The target was an electron transfer flavoprotein subunit beta/FixA family protein from Actinomycetes.

Target sequence: MVPSPVNVLVAVKRVPDSSSEVLLTADEQAVDGSKAGFTTSPHEECAVEIATQVVAAGEGGGEATVVTLGDKDAAEQLRNALAVGCTQATHVVADAHTLGPIDIARELAAVVRDHEAAGRTHDLVLLGSDASDTGDFQVGIRLAYELGRPVVNGATTVTIEDGVAVAVGKGPEGQETYRVPLPAVVTIREGGVEPRYPSVKGRMAAKKVQIEEREPAAEHRGPQRVKLLLPPPTPSSVQILGEGAAAAPAVVDLFEQLGVLSR

Starting nanobody, numbered sequentially along the chain: EVQLQESGGGLVQAGGSLRLSCAASGRPFSNLTTGWFRQAPGKEREFVAEIRFGGGSTYYADSVKGRFTISRDNAKNTVYLQMNSLKPEDTAVYYCAALDLDPNYKLYWGQGTQVTVSS

The predicted pose of the binder on its target:
């Protein structure tokens, strides 16, 4: 078959104000105000870099599209990705605090489907993955199910070989290589690539790119999906969630809501 | 906050030389990617040259390559644009721009300095 360009969709999000909550270990004092503008996670920065590398390595004509869901301020993350080599951008304009992992996955799937209907394919979808945050982990898995694509979680590098995504990441017994056919979804963990810094020329060029704005499917994201249940304190008790098949989405929504909120 | 001040513009005959300076306050230029843009009347602002943070790799627009040289003096926190073999087409307001390495990569601009090349 004739080789074709590889199109990549990469998702980024505007992280919350970092000064007070990450408290992780990075370094207890490094979180003093000087990093207050940290708005894209390191995992997502690496995903953006991988997206640009994949497109650059393919036969000409491929596109790296950055997408985000959030309010108008989230466009800043799109401009940052455009400044380092993404060529198109899509903004699903929404209040990010109202979106759980299921909602995010559904909106991303809608973007992919709508673009495909218009003749724009996304052979590879990349997301950042924080191994310690189950909410982010679930978005990639759910997106893959929505799209009917294979998924690899926690890769540090991704390259393309003849229509196959070659994803390298750490498994339980060391480094593992996964080969999955395109189209595919891969979540990225930092450490495998060094994100490039933008040029002044690139930053100016990024300001000129027209960002495609979209509205979410708000009715499908009603509150019943988010805070359906308040489980009793008895850990062994069975929760009564409703009728059969209708109950399964409620359980999933609860887990994803807790993951989003705990971020 | 980075503030940039250009100097060194003026009137010069074609074939002549001129050196522009851009002084920064607020952050060291070693931590900034810095460049020059120019804008002729009625035209869009266009890229001229840039010098990257750290090791100082340089890049030039094709129209000035071989004639212009960008450099940085870290001790004076100043970036220079040496312009040789000037042509009337180089007439423009020249702007210094700096790109912060912090998240969000904020772009800062100077006020501009006029360069006029007479034929």
């Amino acid at each position: 078959m004739v080789p074709s360009p590889v199109n990549v969709l990469v998702a980024v999000k505007r992280v919350p104000d970092s000064s007070s909550e990450v408290l992780l270990t990075a370094d207890e004092q490094a979180v003093d105000g000087s990093k207050a503008g940290f708005t894209t996670s390191p995992h997502e920065e690496c995903a953006v870099e991988i997206a640009t590398q994949v497109v650059a390595a393919g036969e000409g004509g491929g596109e790296a599209t950055v997408v985000t869901l959030g309010d108008k301020d989230a466009a800043e993350q799109l401009r940052n990705a455009l400044a380092v080599g993404c060529t198109q951008a899509t903004h699903v304009v929404a209040d990010a605090h109202t979106l759980g992992p299921i909602d995010i996955a559904r909106e991303l799937a809608a973007v992919v489907r709508d673009h495909e209907a218009a003749g724009r394919t996304h052979d590879l979808v990349l997301l950042g993955s924080d191994a310690s945050d189950t909410g982010d982990f679930q978005v990639g898995i759910r997106l893959a199910y929505e799209l009917g694509r294979p998924v690899v979680n926690g890769a540090t590098t991704v390259t393309i070989e003849d229509g196959v995504a070659v994803a390298v990441g750490k498994g339980p017994e060391g480094q593992e290589t996964y080969r999955v056919p395109l189209p595919a979804v891969v979540t990225i963990r930092e450490g495998g690539v060094e994100p490039r810094y933008p040029s002044v020329k690139g930053r100016m060029a990024a300001k000129k790119v027209q960002i495609e704005e979209r509205e979410p499917a708000a009715e499908h994201r009603g509150p019943q999906r988010v805070k359906l249940l308040l489980p009793p304190p008895t850990p062994s008790s069975v929760q009564i969630l409703g009728e059969g098949a209708a109950a399964a989405p409620a359980v999933v929504d609860l887990f994803e809501q807790l993951g989003v909120l705990s971020r | 906050e980075v503030q940039l001040q250009e100097s060194g513009g003026g009137l010069v005959q074609a074939g002549g030389s001129l050196r522009l300076s851009c002084a920064a306050s607020g952050r060291p230029f070693s931590n900034l990617t810095t460049g020059w843009f120019r804008q002729a009347p009625g035209k869009e602002r266009e890229f001229v040259a840039e010098i990257r943070f750290g090791g100082g790799s340089t890049y030039y627009a094709d129209s000035v390559k071989g004639r212009f040289t960008i450099s940085r003096d870290n001790a004076k926190n100043t970036v220079y644009l040496q312009m040789n073999s000037l042509k009337p087409e180089d007439t423009a307001v020249y702007y210094c721009a700096a790109l912060d390495l912090d998240p969000n990569y904020k772009l800062y601009w100077g006020q501009g300095t006029q360069v006029t090349v007479s034929s």

All structures and outcomes were computed rather than measured, with each sequence change judged from a prediction of the complex.

## Variant 1: P103Q

Here P103Q kept predicted binding about steady. P103, in the binder's CDR3 loop, had only grazed the target's F38 and T39, and glutamine made no lasting contact at all. Exchanging a rigid ring for a flexible, polar side chain probably mattered little because the position contributed little to the interface. The starting design remained the current lead.

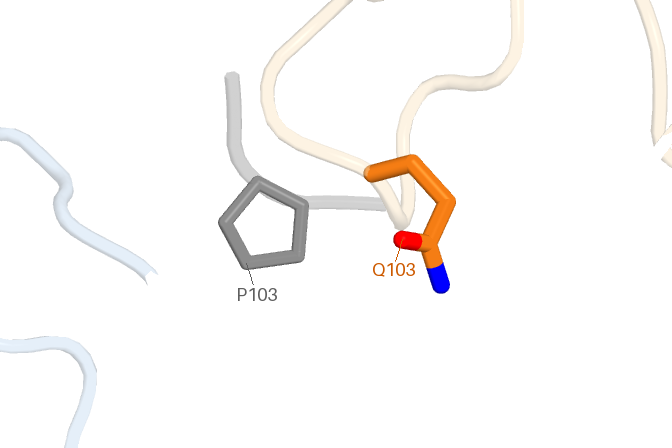
P103Q, with the old binder laid onto the new pose and no target residue near enough to draw; close-ups show the old side chain in gray, the new one in orange and target residues in blue. The close-ups each come from a single predicted structure, whose polar contacts are dashed; the discussion ignores those that don't recur across predictions.

## Variant 2: L101I

L101I was expected to weaken binding. Leucine and isoleucine at this CDR3 position both rested against Y197, in a loop of the target, so the contacts did not explain the decline. Isoleucine branches closer to the backbone and may have suited the binder's loop less well. The substitution was dropped.

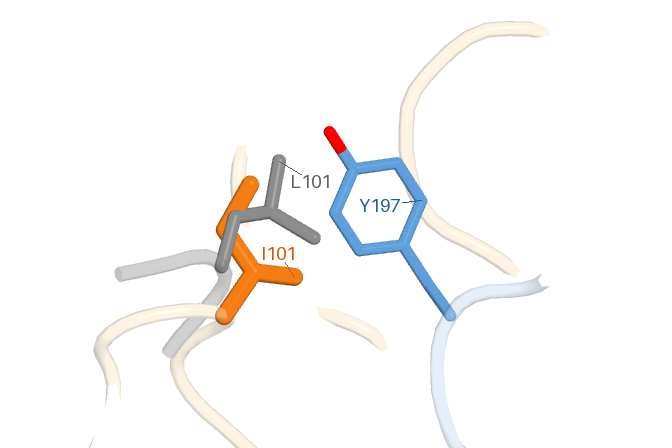
L101I beside the target's Y197.

## Variant 3: F53A, L99I and Y105L

According to the structural model, F53A, L99I and Y105L together greatly decreased binding to the target. In the current lead, F53 of CDR2 lay against the target's Y197, while L99 of CDR3 covered the target's P198, S199, V200 and R203. Y105, also in CDR3, met the target's N80 and P198 and formed a backbone hydrogen bond with its R203.

The variant could not be placed reliably on the target. It had lost two aromatic rings and reshaped a central hydrophobic side chain, but this comparison could not apportion the damage. None of the substitutions was kept.

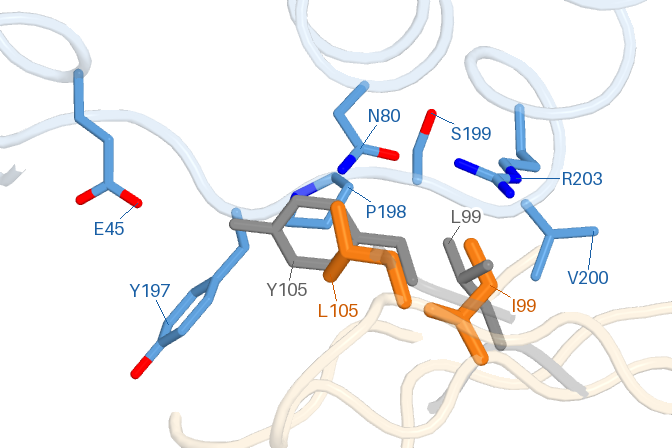
Y105L and L99I, shown with target residues including N80, P198, S199, V200 and R203.

## Variant 4: E50Y, A97V and L99M

Consider E50Y, A97V and L99M, which in combination sharply worsened predicted binding. The binder's E50, in CDR2, had touched the target's S199 and hydrogen-bonded to the backbone of V200. A97, at the base of CDR3, had only brushed V200, next to the broad contact made by the binder's L99.

Again no trustworthy pose emerged. A carboxylate is well suited to accepting hydrogen bonds from the exposed amides at the start of a helix, where the target's V200 sat. Tyrosine may have forfeited that interaction, or the bulkier residues may have crowded the site, but the individual effects could not be separated. The current lead was unchanged.

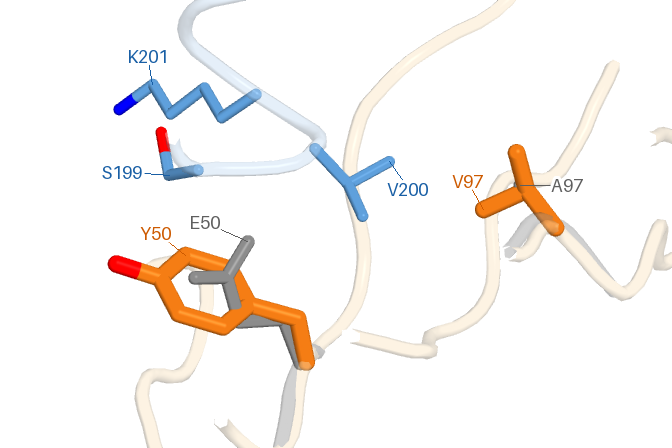
E50Y and A97V near the target's S199, V200 and K201, with the variant laid onto the earlier design's pose.

## Variant 5: N104D

Here N104D lowered predicted binding. The CDR3 asparagine had packed against E76 on a target helix, whereas aspartate only skimmed the target's E76 and N80. The two side chains are nearly identical in shape, so repulsion between the new negative charge and the glutamate was a plausible cause. Asparagine stayed.

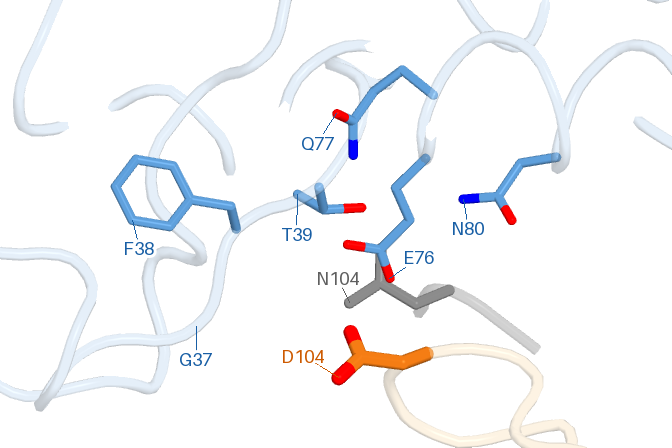
N104D, shown with target residues including E76, Q77 and N80.

## Variant 6: R52F

R52F was expected to improve binding. Both side chains at this CDR2 position lay against the target's S199. Elsewhere, the binder's L101 lost its contact with the target's Y197, and N104 loosened from the target's E76, so the contacts alone did not account for the gain.

Phenylalanine offered a flat, less flexible surface and removed a positive charge near the target's basic K201 and R203. Either feature could have helped. This variant became the current lead.

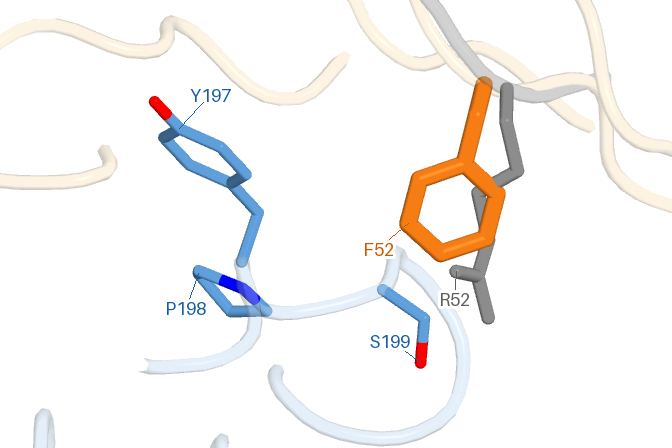
R52F beside the target's Y197, P198 and S199.

## Variant 7: L101Y, N104T and Y105Q

According to the structural model, L101Y, N104T and Y105Q jointly increased binding to the target. In the current lead, L101 had no persistent contact. Tyrosine in its place packed against the target's Y197 and P198 and hydrogen-bonded to the P198 backbone. T104 stayed peripheral, much as N104 had been.

Q105 gave up the old ring's contacts with the target's N80 and P198 but retained the backbone hydrogen bond with R203. The binder's L99 also drew away from the target's S199 and V200. The new contacts of Y101 were an attractive explanation, although no single substitution could be credited from this result. All three were carried into the new lead.

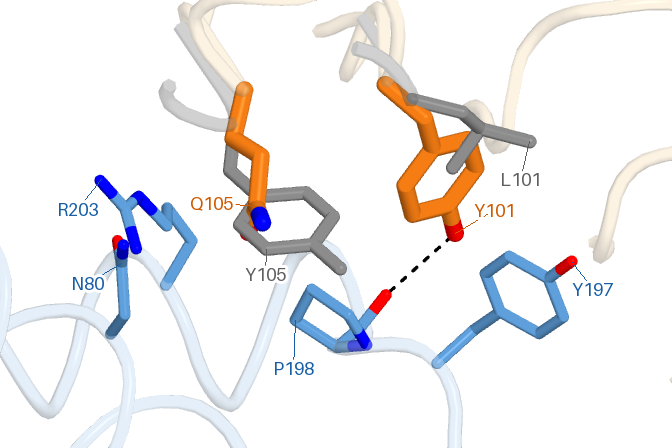
Y105Q and L101Y, shown with the target's N80, Y197, P198 and R203.

## Variant 8: F53A

Consider F53A on its own, which was predicted to worsen binding greatly. The phenylalanine had rested on the target's Y197, and alanine kept no stable contact. The backbone hydrogen bond between the binder's Q105 and the target's R203 also disappeared, suggesting that the aromatic pairing helped to position the binder as a whole. This substitution might also have been enough to undermine variant 3. F53 was retained.

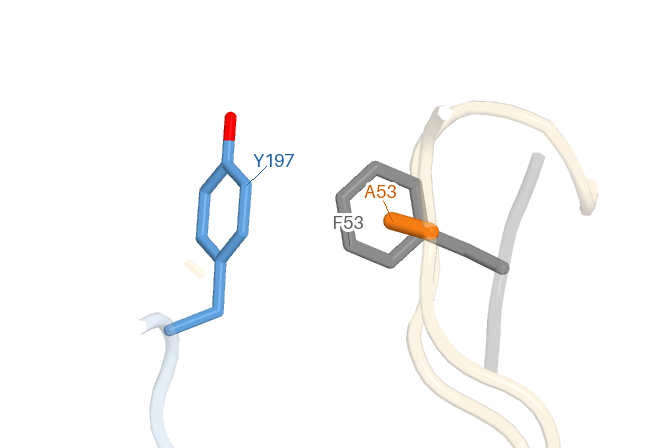
F53A beside the target's Y197.

## Variant 9: L107Y

Here L107Y lowered predicted binding by a wide margin. L107, near the end of CDR3, had fitted against V200, R203 and M204 along a target helix. Tyrosine still met R203 and M204 but lost V200. A long, flat ring probably could not nestle against the small valine as branched leucine did. The current lead kept leucine.

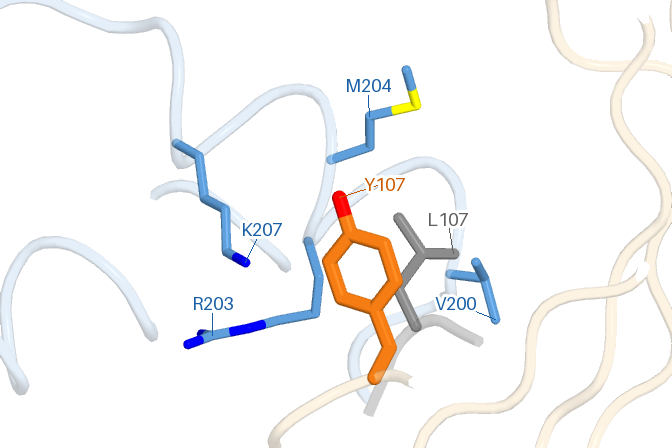
L107Y, shown with the target's V200, R203, M204 and K207.

## Variant 10: L99R

L99R was expected to weaken binding severely. In the current lead, L99 packed against the target's P198 and R203, and with arginine there the complex had no dependable pose. A long, positively charged side chain was probably a poor match for a proline ring and another arginine.

The substitution was rejected. Isoleucine and methionine at this position had also appeared in much poorer variants, though only alongside other changes.

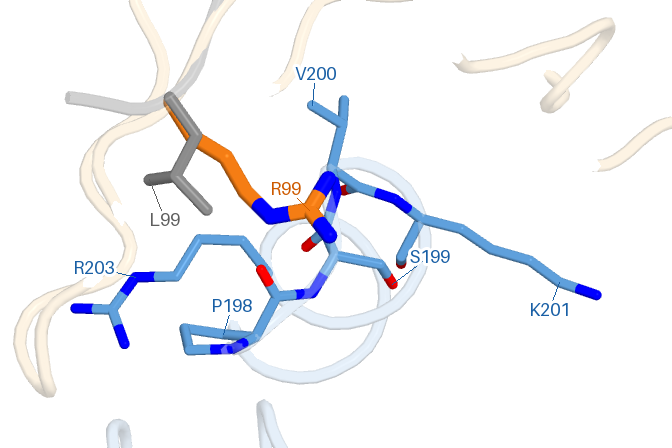
L99R among target residues including P198, V200 and R203, with the variant laid onto the earlier design's pose.

## Variant 11: T34I

According to the structural model, T34I left binding to the target essentially unaffected. Threonine at this CDR1 position made only glancing contact with the target's V200, and so did isoleucine. Extra hydrophobicity apparently brought no benefit without closer packing. The current lead stood.

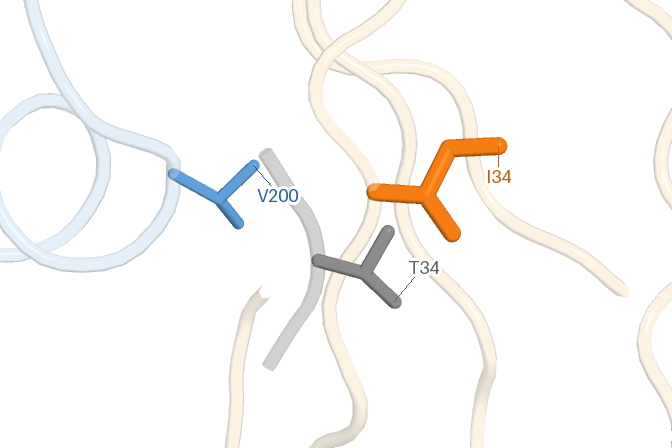
T34I near the target's V200.

## Variant 12: T34Y

Consider T34Y, which left predicted binding much as it was. Even this large ring stayed at the fringe of the target's V200. The binder's L99 regained contact with the target's S199, but with no clear overall benefit. Position 34 seemed tolerant of quite different side chains, and threonine was kept.

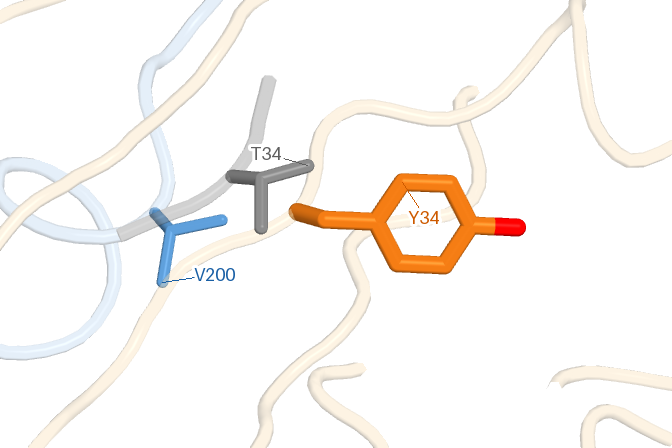
T34Y near the target's V200.

## Variant 13: F52S

Here F52S lowered predicted binding drastically. In the current lead, F52 covered the target's P198 and S199, whereas the serine variant found no convincing pose. Arginine had been workable here and phenylalanine better, which suggested that the site needed a large side chain and preferred an uncharged ring. Serine was probably too short to reach across the target's loop, and it was discarded.

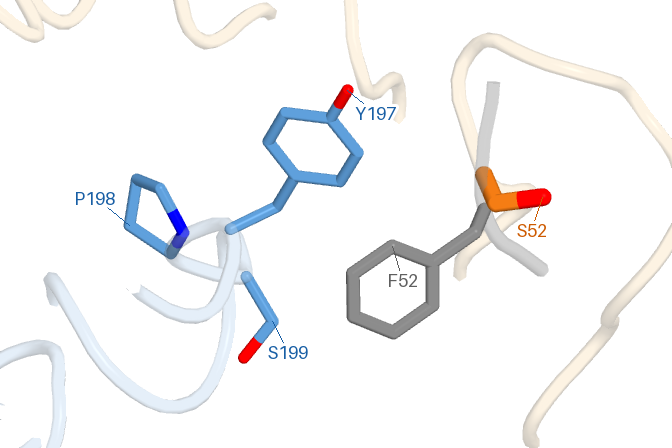
F52S, shown with the target's Y197, P198 and S199.

## Variant 14: Y101F

Y101F was expected to weaken binding. Removing only the hydroxyl cost both the hydrogen bond to the target's P198 backbone and the packing against Y197 and P198. The contact with the target's V200 also shifted, with the binder's E50 gaining it and T33 losing it.

The hydroxyl probably held the ring in place. This fitted the other residues tried here, since leucine, isoleucine and phenylalanine all lacked a side-chain hydrogen bond donor. Tyrosine was retained.

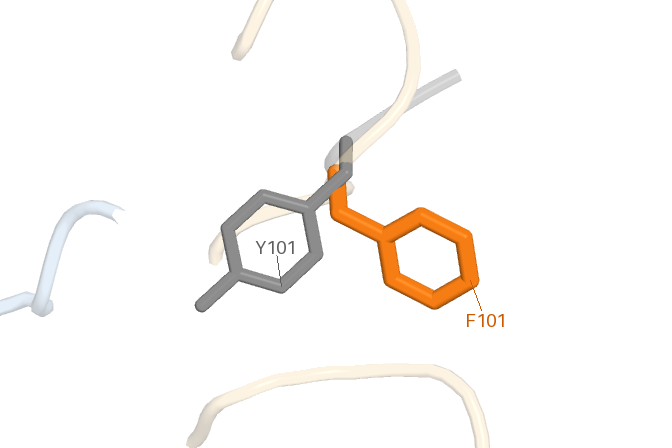
Y101F, with the old binder laid onto the new pose and no target residue close enough to be drawn.

## What the predictions favored

The best design was variant 7, carrying R52F, L101Y, N104T and Y105Q. It was predicted to bind far better than the starting nanobody, although its modelled interface was only moderately certain.

Final sequence: EVQLQESGGGLVQAGGSLRLSCAASGRPFSNLTTGWFRQAPGKEREFVAEIFFGGGSTYYADSVKGRFTISRDNAKNTVYLQMNSLKPEDTAVYYCAALDYDPTQKLYWGQGTQVTVSS

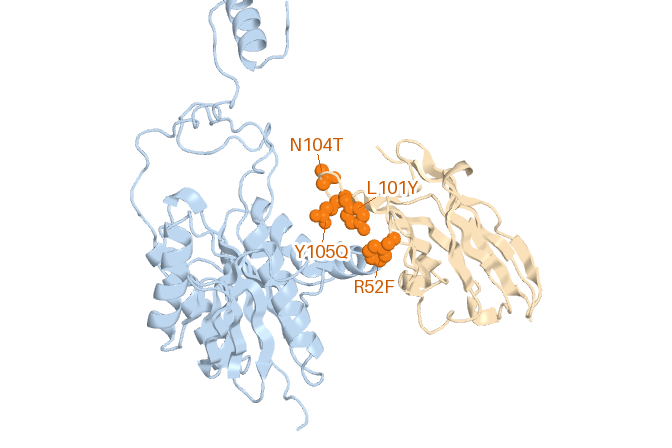
The whole final complex, with the target in pale blue, the binder in pale orange and side chains that differ from the start as orange spheres.

The predictions favored aromatic side chains around the target's Y197–S199 loop. The binder's F52 covered P198 and S199, F53 met Y197, and Y101 combined ring packing with a hydrogen bond to the P198 backbone. Leucine was preferred at binder positions 99 and 107, the first against the target's P198 and R203 and the second against V200, R203 and M204.

The binder's E50 hydrogen-bonded to the backbone of the target's V200 and K201, and Q105 kept a backbone hydrogen bond with R203. Framework residues completed the interface, though none was varied: F37 and W109 lay against the target's M204, F47 met K201, and E44 formed a salt bridge with K208.

Binder positions 34 and 103 tolerated the changes tried. The predictions argued against small residues at 52 or 53, arginine at 99, tyrosine at 107, loss of the hydroxyl at 101, and a negative charge at 104 beside the target's E76.